# Side-chain swaps in a minibinder against lactoylglutathione lyase

The target, lactoylglutathione lyase: MIQGVQVVGLYVRNQDEALAFYVDKLGFRVHTDVRNGDYRWLTVQHPDQPSFQLGLFTPGPPVHDAATAQTLQAAVAKGAMPPLVLAVADCRAAHERMCARGVEFTQEPIDRYGTVDAGFRDPSGNGWKMIEARRQG

The starting binder: GKFTLRVNADTPEEVLRTLITMFSYLKSAFERSGDKTPEMKKEFKKLKKQAYKAFRDIRRNVKEGKYKNPEEAQKDFEKRMN

Folding the sequences together gives this model.
């Protein structure tokens, strides 16, 4: 029986830069940080979702040869990786707090048929949609 | 050193499971990757042999209750990989 998605990888241009963003600005915490040579398996976890980890990975060995890694890095730099969706209880409040921490939003909060959403990019250019999961009263 | 590790885990078994998960992911990704050089294959084979031996020994120690906390399991794995 499947119990859920445990780890999903996200390609980032620089793991220290990404870690600072996800931890300091989005409230994630480090779950796993393993280094072997130039390879680093780095995952973060949000306290409210303890069964799920977001892997912050760079393209490269041992997984990819140099040519493949360069192709993936170029795609990341162009913002071409699949967008991701975050759930929040209060989108406008989260937006205010994240802006205070230095997050630049690409779409400000907007109410769409009773659901508030906003959008931003991480430092690598990965797109996130932030969507309010609040029940309408 | 060369191999370092930090796992935010509550038990030695969770440390082991996390590391096995990581390696399983890397093994599957490596096997699926194209254009592998002989050097890449050789280095991964060495890593695999070392990791599997460590997993077997650490699993035994976890089952026998030899670690008092997750940090001990982390240090033991780190030692075996260096």
């Amino acid at each position: 029986m499947i119990q859920g998605v445990q780890v999903v990888g996200l390609y980032v241009r620089n793991q220290d830069e990404a870690l600072a963003f996800y931890v300091d600005k989005l409230g994630f915490r480090v779950h796993t940080d393993v280094r072997n040579g130039d390879y680093r398996w780095l995952t973060v976890q949000h306290p409210d979702q303890p069964s799920f980890q977001l892997g912050l990975f760079t393209p490269g060995p041992p997984v990819h040869d140099a040519a493949t890694a360069q192709t993936l890095q170029a795609a990341v730099a162009k913002g071409a990786m699949p967008p991701l969706v975050l759930a929040v209880a209060d989108c406008r409040a989260a937006h205010e707090r994240m802006c205070a921490r230095g997050v630049e939003f690409t779409q400000e909060p907007i109410d769409r048929y009773g659901t508030v959403d906003a959008g931003f990019r991480d430092p690598s250019g990965n797109g996130w949609k932030m969507i309010e999961a609040r029940r309408q009263g | 050193g060369k191999f370092t590790l930090r796992v935010n885990a509550d038990t030695p078994e969770e440390v082991l499971r996390t590391l096995i998960t990581m390696f399983s992911y890397l093994k599957s990704a490596f096997e699926r990757s194209g254009d592998k050089t002989p050097e890449m294959k050789k280095e991964f084979k060495k890593l695999k042999k070392q990791a599997y031996k460590a997993f077997r020994d650490i699993r035994r120690n976890v089952k026998e209750g030899k670690y008092k906390n997750p940090e001990e399991a982390q240090k033991d794995f780190e030692k075996r990989m260096n």

All structures and binding effects here were computed, and none was tested by experiment.

1. The binder with L26M and M40R was predicted to underperform the reference (the best design so far, initially the starting binder). In helix 1, methionine lay against target Y39 just as leucine had. In helix 2, R40 traded a faint contact with target P62 for packing against target D65. Neither change clearly explained the loss.

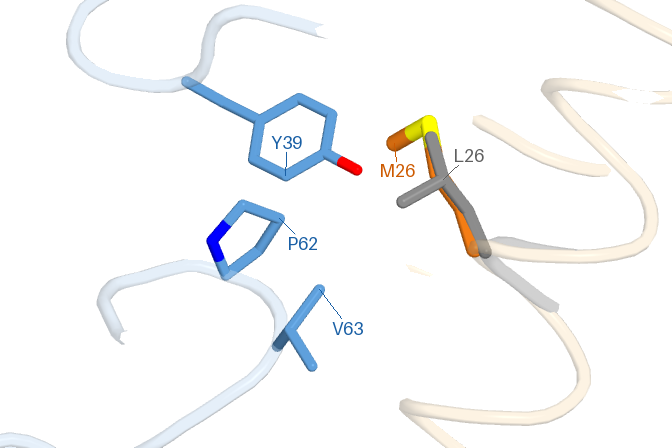
L26M beside target Y39, P62 and V63, with the old side chain gray, the new one orange and target residues blue. Dashes in these pictures mark polar contacts in a single prediction; the discussion ignores those that don't recur across predictions.

2. Modelled binding strength for the R6L and F44Y variant seemed level with the reference, which stayed in place. Position 6, in strand 1, kept its hydrogen bond to target D33, a backbone link that needs no particular side chain. In helix 2, F44 had only grazed target P62, and tyrosine found no lasting partner.

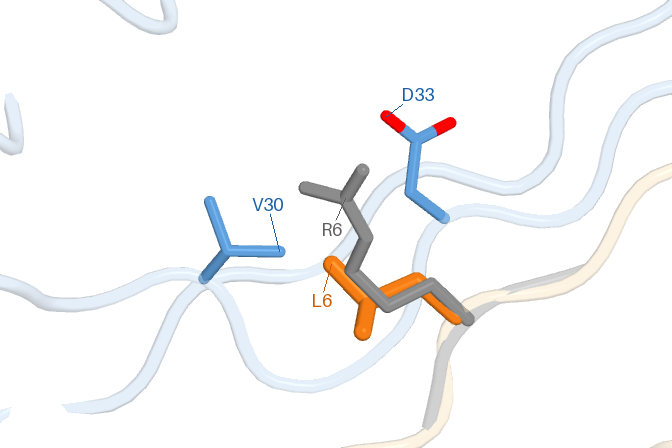
R6L beside target V30 and D33.

3. The swaps K2W and A29W were predicted to reduce affinity. W2 replaced a loosely engaged loop lysine and formed a backbone hydrogen bond with target G37. In helix 1, W29 kept alanine's contact with target V63 and also reached target Y11 and F57. The added contacts did not explain the decline, though the extra bulk may have fitted poorly.

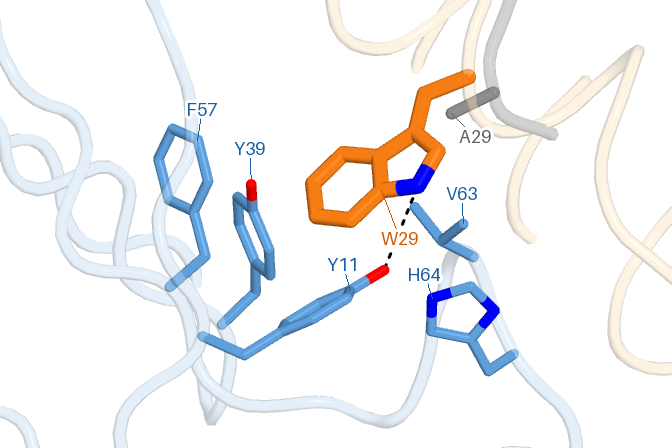
A29W among target Y11, Y39, F57, V63 and H64.

4. Once L5P was introduced, the binder was expected to bind far more loosely. Leucine had rested against target V34, whereas proline only brushed target D33, and binder T4 lost its backbone bond to target R35. Proline lacks an amide hydrogen and restricts the backbone, so it probably disrupted the pairing of binder and target strands.

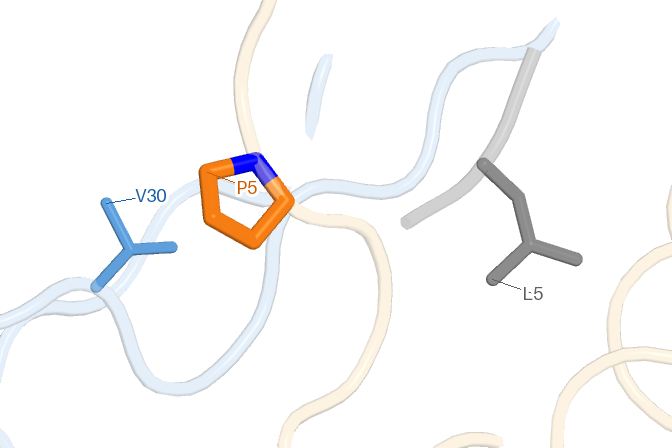
L5P near target V30, with the old binder laid onto the new pose.

5. The M22R variant was dropped, with far worse predicted binding. From helix 1, methionine had nestled against target V34 and W41. With arginine, the binder could not be placed reliably, plausibly because a charge is costly to bury against this nonpolar patch.

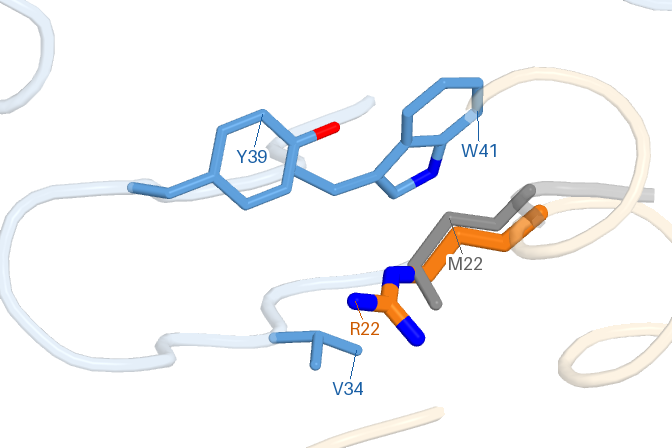
M22R with target V34, Y39 and W41.

6. The F3D and V7N variant's affinity was estimated to be lower than the reference's. In strand 1, aspartate gave up phenylalanine's packing against target V34 and N36, and asparagine lost valine's faint contacts with target H31 and T32. The binder shifted and lost its backbone bonds to target D33 and R35, suggesting that one or both nonpolar residues had helped align the strand.

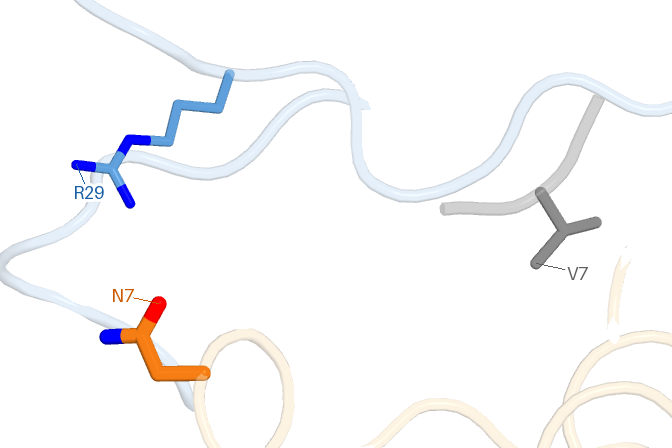
V7N near target R29, with the old binder superimposed on the new pose.

7. The binder with R6K and Y25R was predicted to underperform the reference. K6 preserved the backbone bond to target D33. In helix 1, Y25 had lain against target W41 and F57, while arginine kept W41 but exchanged F57 for target V7. An aromatic ring probably suited those aromatic neighbours better, although neither swap was tried alone.

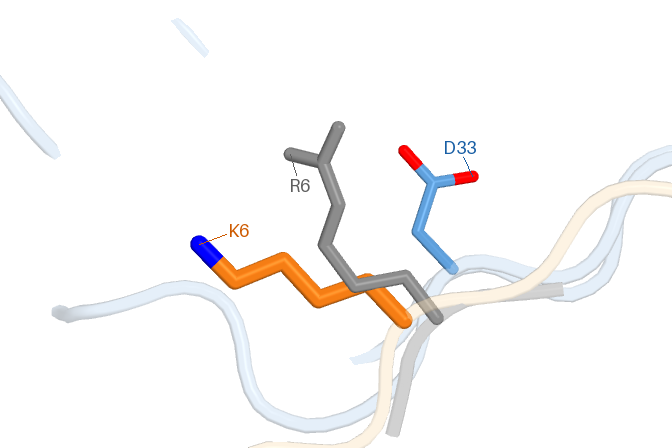
R6K beside target D33.

8. Computed binding strength for L47M seemed about equal to the reference's, and the swap was not retained. Both leucine and methionine merely skimmed target N36 from helix 2, consistent with a position at the edge of the interface.

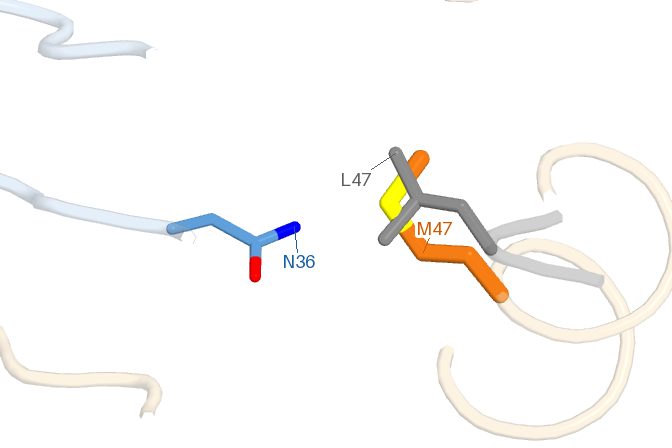
L47M beside target N36.

9. F30H was predicted to enhance affinity, and the variant became the reference. In helix 1, phenylalanine had leaned on target P62, whereas histidine hydrogen-bonded to that residue's backbone. The following binder loop also gained hydrogen bonds: D35 to target T68 and the target D65 backbone, and K36 to the target V63 backbone. A smaller, polar ring apparently suited the exposed backbone of this target loop.

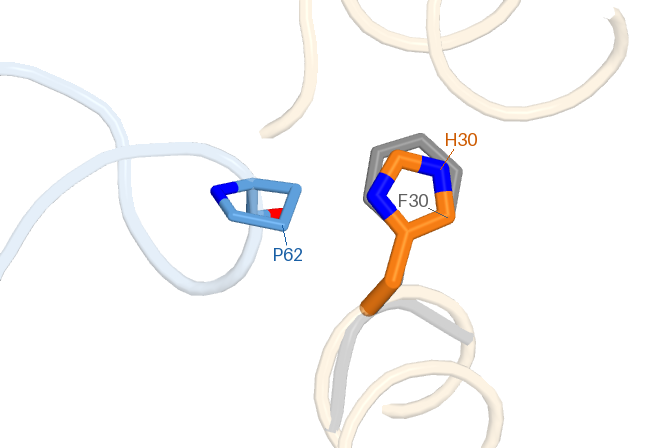
F30H beside target P62.

10. With K2L and L5N in place, the binder was expected to hold the target far more loosely than the reference did. L2 made no stable contact, and N5 lost leucine's packing against target V34. Binder F3 came away from target V34 and N36, and binder T4 lost its bond to target R35. The resemblance to L5P pointed toward position 5, without isolating it.

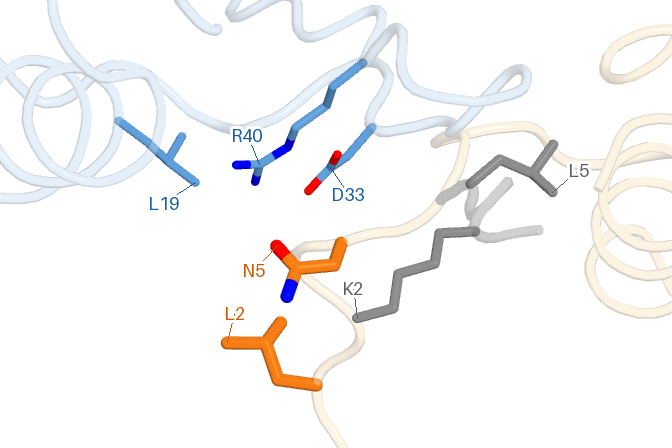
L5N and K2L with target L19, D33 and R40, the old binder overlaid on the new pose.

11. The R6Y and M22W variant was kept as the new reference, with better predicted binding. Y6 retained the backbone bond to target D33 and added packing against target V30. W22 preserved methionine's contacts with target V34 and W41, and both touched and hydrogen-bonded to target Y39. Tryptophan's broad nonpolar face and ring NH plausibly suited this patch, but either swap could have supplied the gain.

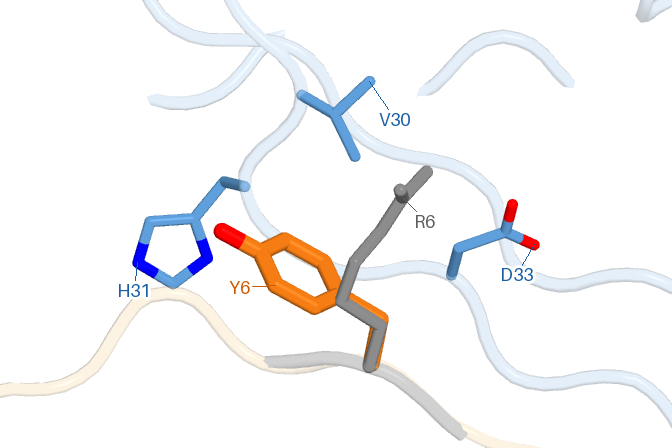
R6Y beside target V30, H31 and D33.

12. The Y6R and H30W variant's affinity was estimated to be far below the reference's. R6 maintained the contacts with target V30 and D33, but W30 lost histidine's hydrogen bond and scarcely reached target P62. Binder W22 also parted from target Y39, and binder Y25 from target F57. The larger ring may have unsettled helix 1.

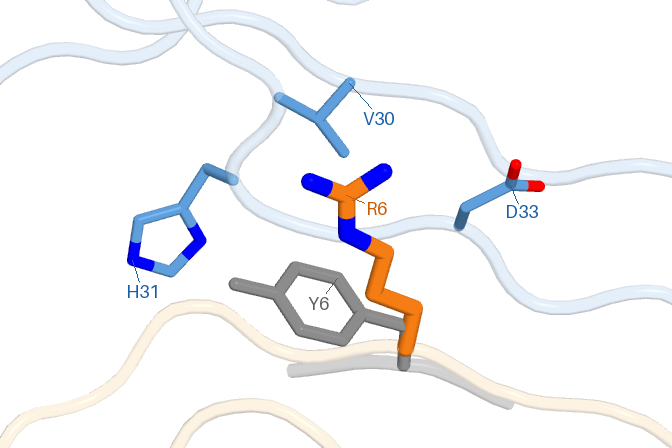
Y6R beside target V30, H31 and D33.

13. The binder with Y6Q and K36R was predicted to fall far short of the reference. Glutamine held the backbone bond to target D33 but lost tyrosine's packing against target V30. At loop position 36, both side chains hardly met the target. These modest changes did not account for so large a loss.

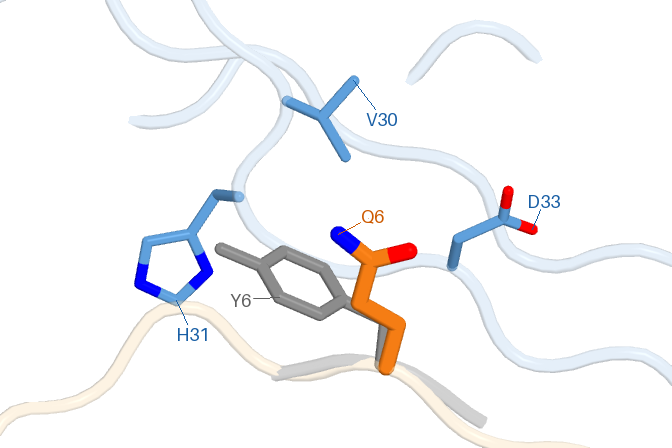
Y6Q beside target V30, H31 and D33.

14. Modelled binding strength for the H30W and S33V variant seemed far lower than for the reference. W30 again lacked the bond to target P62. In the binder loop, valine had no hydroxyl to replace serine's bond to the target V63 backbone, and sat against target H64 and D65 instead. Losing these polar links probably hurt, and binder W22 also lost its bond to target Y39.

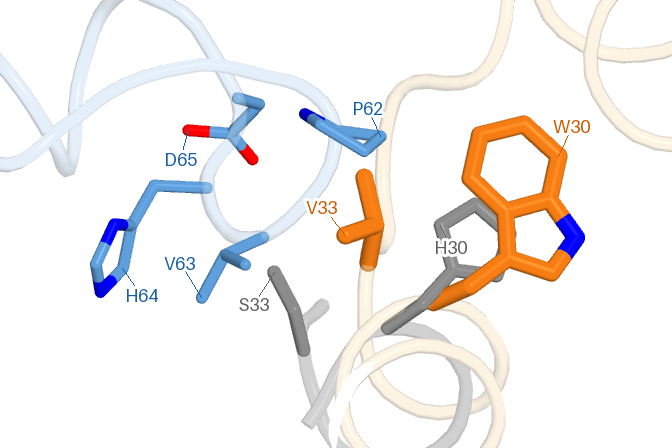
S33V and H30W along target P62, V63, H64 and D65.

15. The swaps T4L and L5H were predicted to reduce affinity sharply. L4 kept the backbone bond to target R35, and H5 still met target V34, so the contacts left the result unexplained. It did fit the earlier pattern, in which replacing binder L5 accompanied a large loss.

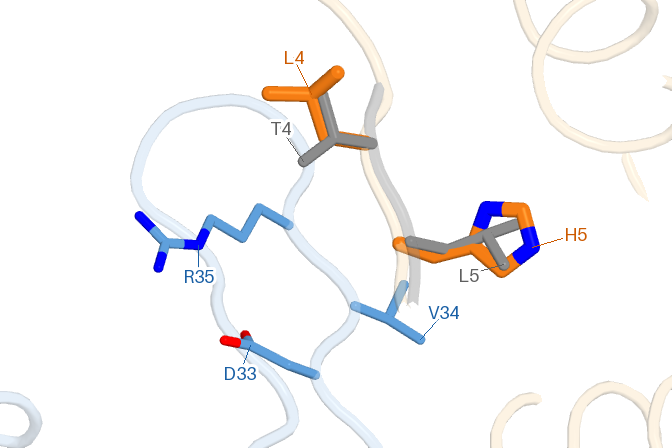
T4L and L5H beside target D33, V34 and R35.

16. Once F3T and M40I were introduced, the binder was expected to bind far more loosely than the reference. Threonine hydrogen-bonded to target N36 but gave up phenylalanine's packing there and on target V34. Binder M40 had by now settled against target P62, H64 and D65, whereas the shorter, branched isoleucine made no lasting contact. Lost packing at either site could have been responsible.

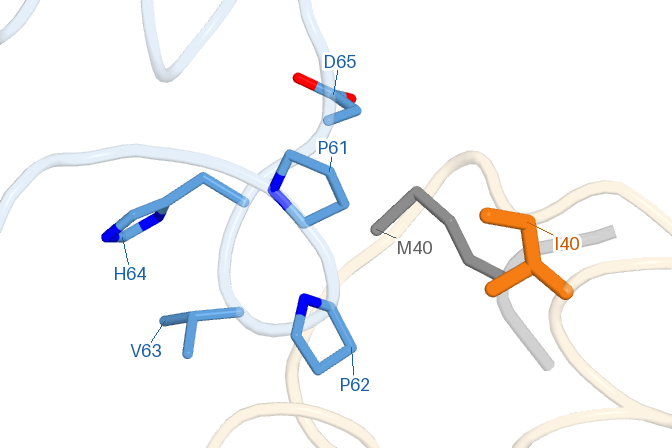
M40I near target P61, P62, V63, H64 and D65.

17. The L19V and D35S variant was kept as the new reference, with better predicted binding. In helix 1, valine lost leucine's marginal contact with target V34, and binder L5 also stopped packing there. Serine kept aspartate's hydrogen bond to target H64, lost the one to target T68 while still touching it, and formed a backbone bond with target D65. Removing a negative charge beside that acidic residue plausibly eased repulsion, though the swaps were not separated.

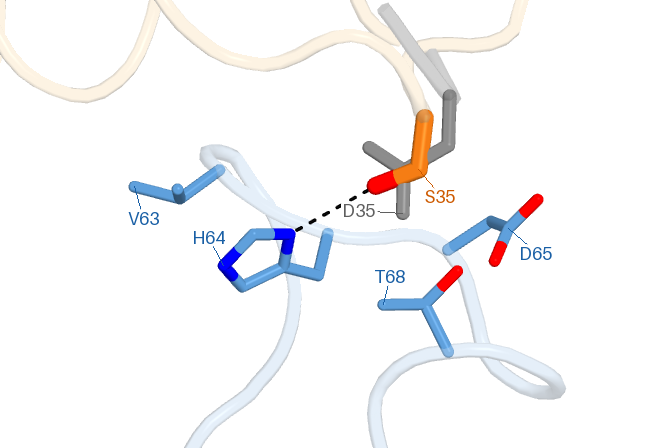
D35S beside target V63, H64, D65 and T68.

The best design overall carried R6Y, L19V, M22W, F30H and D35S, and was predicted to bind far better than the starting binder.

Its sequence: GKFTLYVNADTPEEVLRTVITWFSYLKSAHERSGSKTPEMKKEFKKLKKQAYKAFRDIRRNVKEGKYKNPEEAQKDFEKRMN

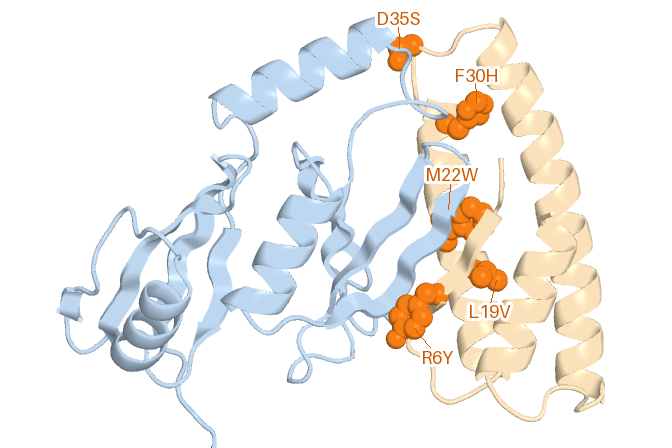
The final complex, with the target pale blue, the binder pale orange and the side chains that differ from the start as orange spheres.

The predictions favored a binder whose first strand paired with the target, using the backbones of T4, Y6 and N8 to bond to target R35, D33 and H31, respectively. Aromatic side chains were preferred at binder positions 3 and 6, and leucine at 5, even though its direct packing had faded in the final model. In helix 1, they favored aromatic W22 and Y25, with L26 alongside, over the patch formed by target V34, Y39, W41 and F57. Along target P61 to T68, they favored compact, uncharged hydrogen-bonding residues (binder H30, S33 and S35), supported by a flexible, nonpolar M40.

The models argued most directly against proline at binder position 5 and arginine at 22. Less certainly, because the swaps came in pairs, they disfavored polar residues at 3 or 5, arginine at 25, tryptophan at 29 or 30, and a negative charge at 35, next to target D65.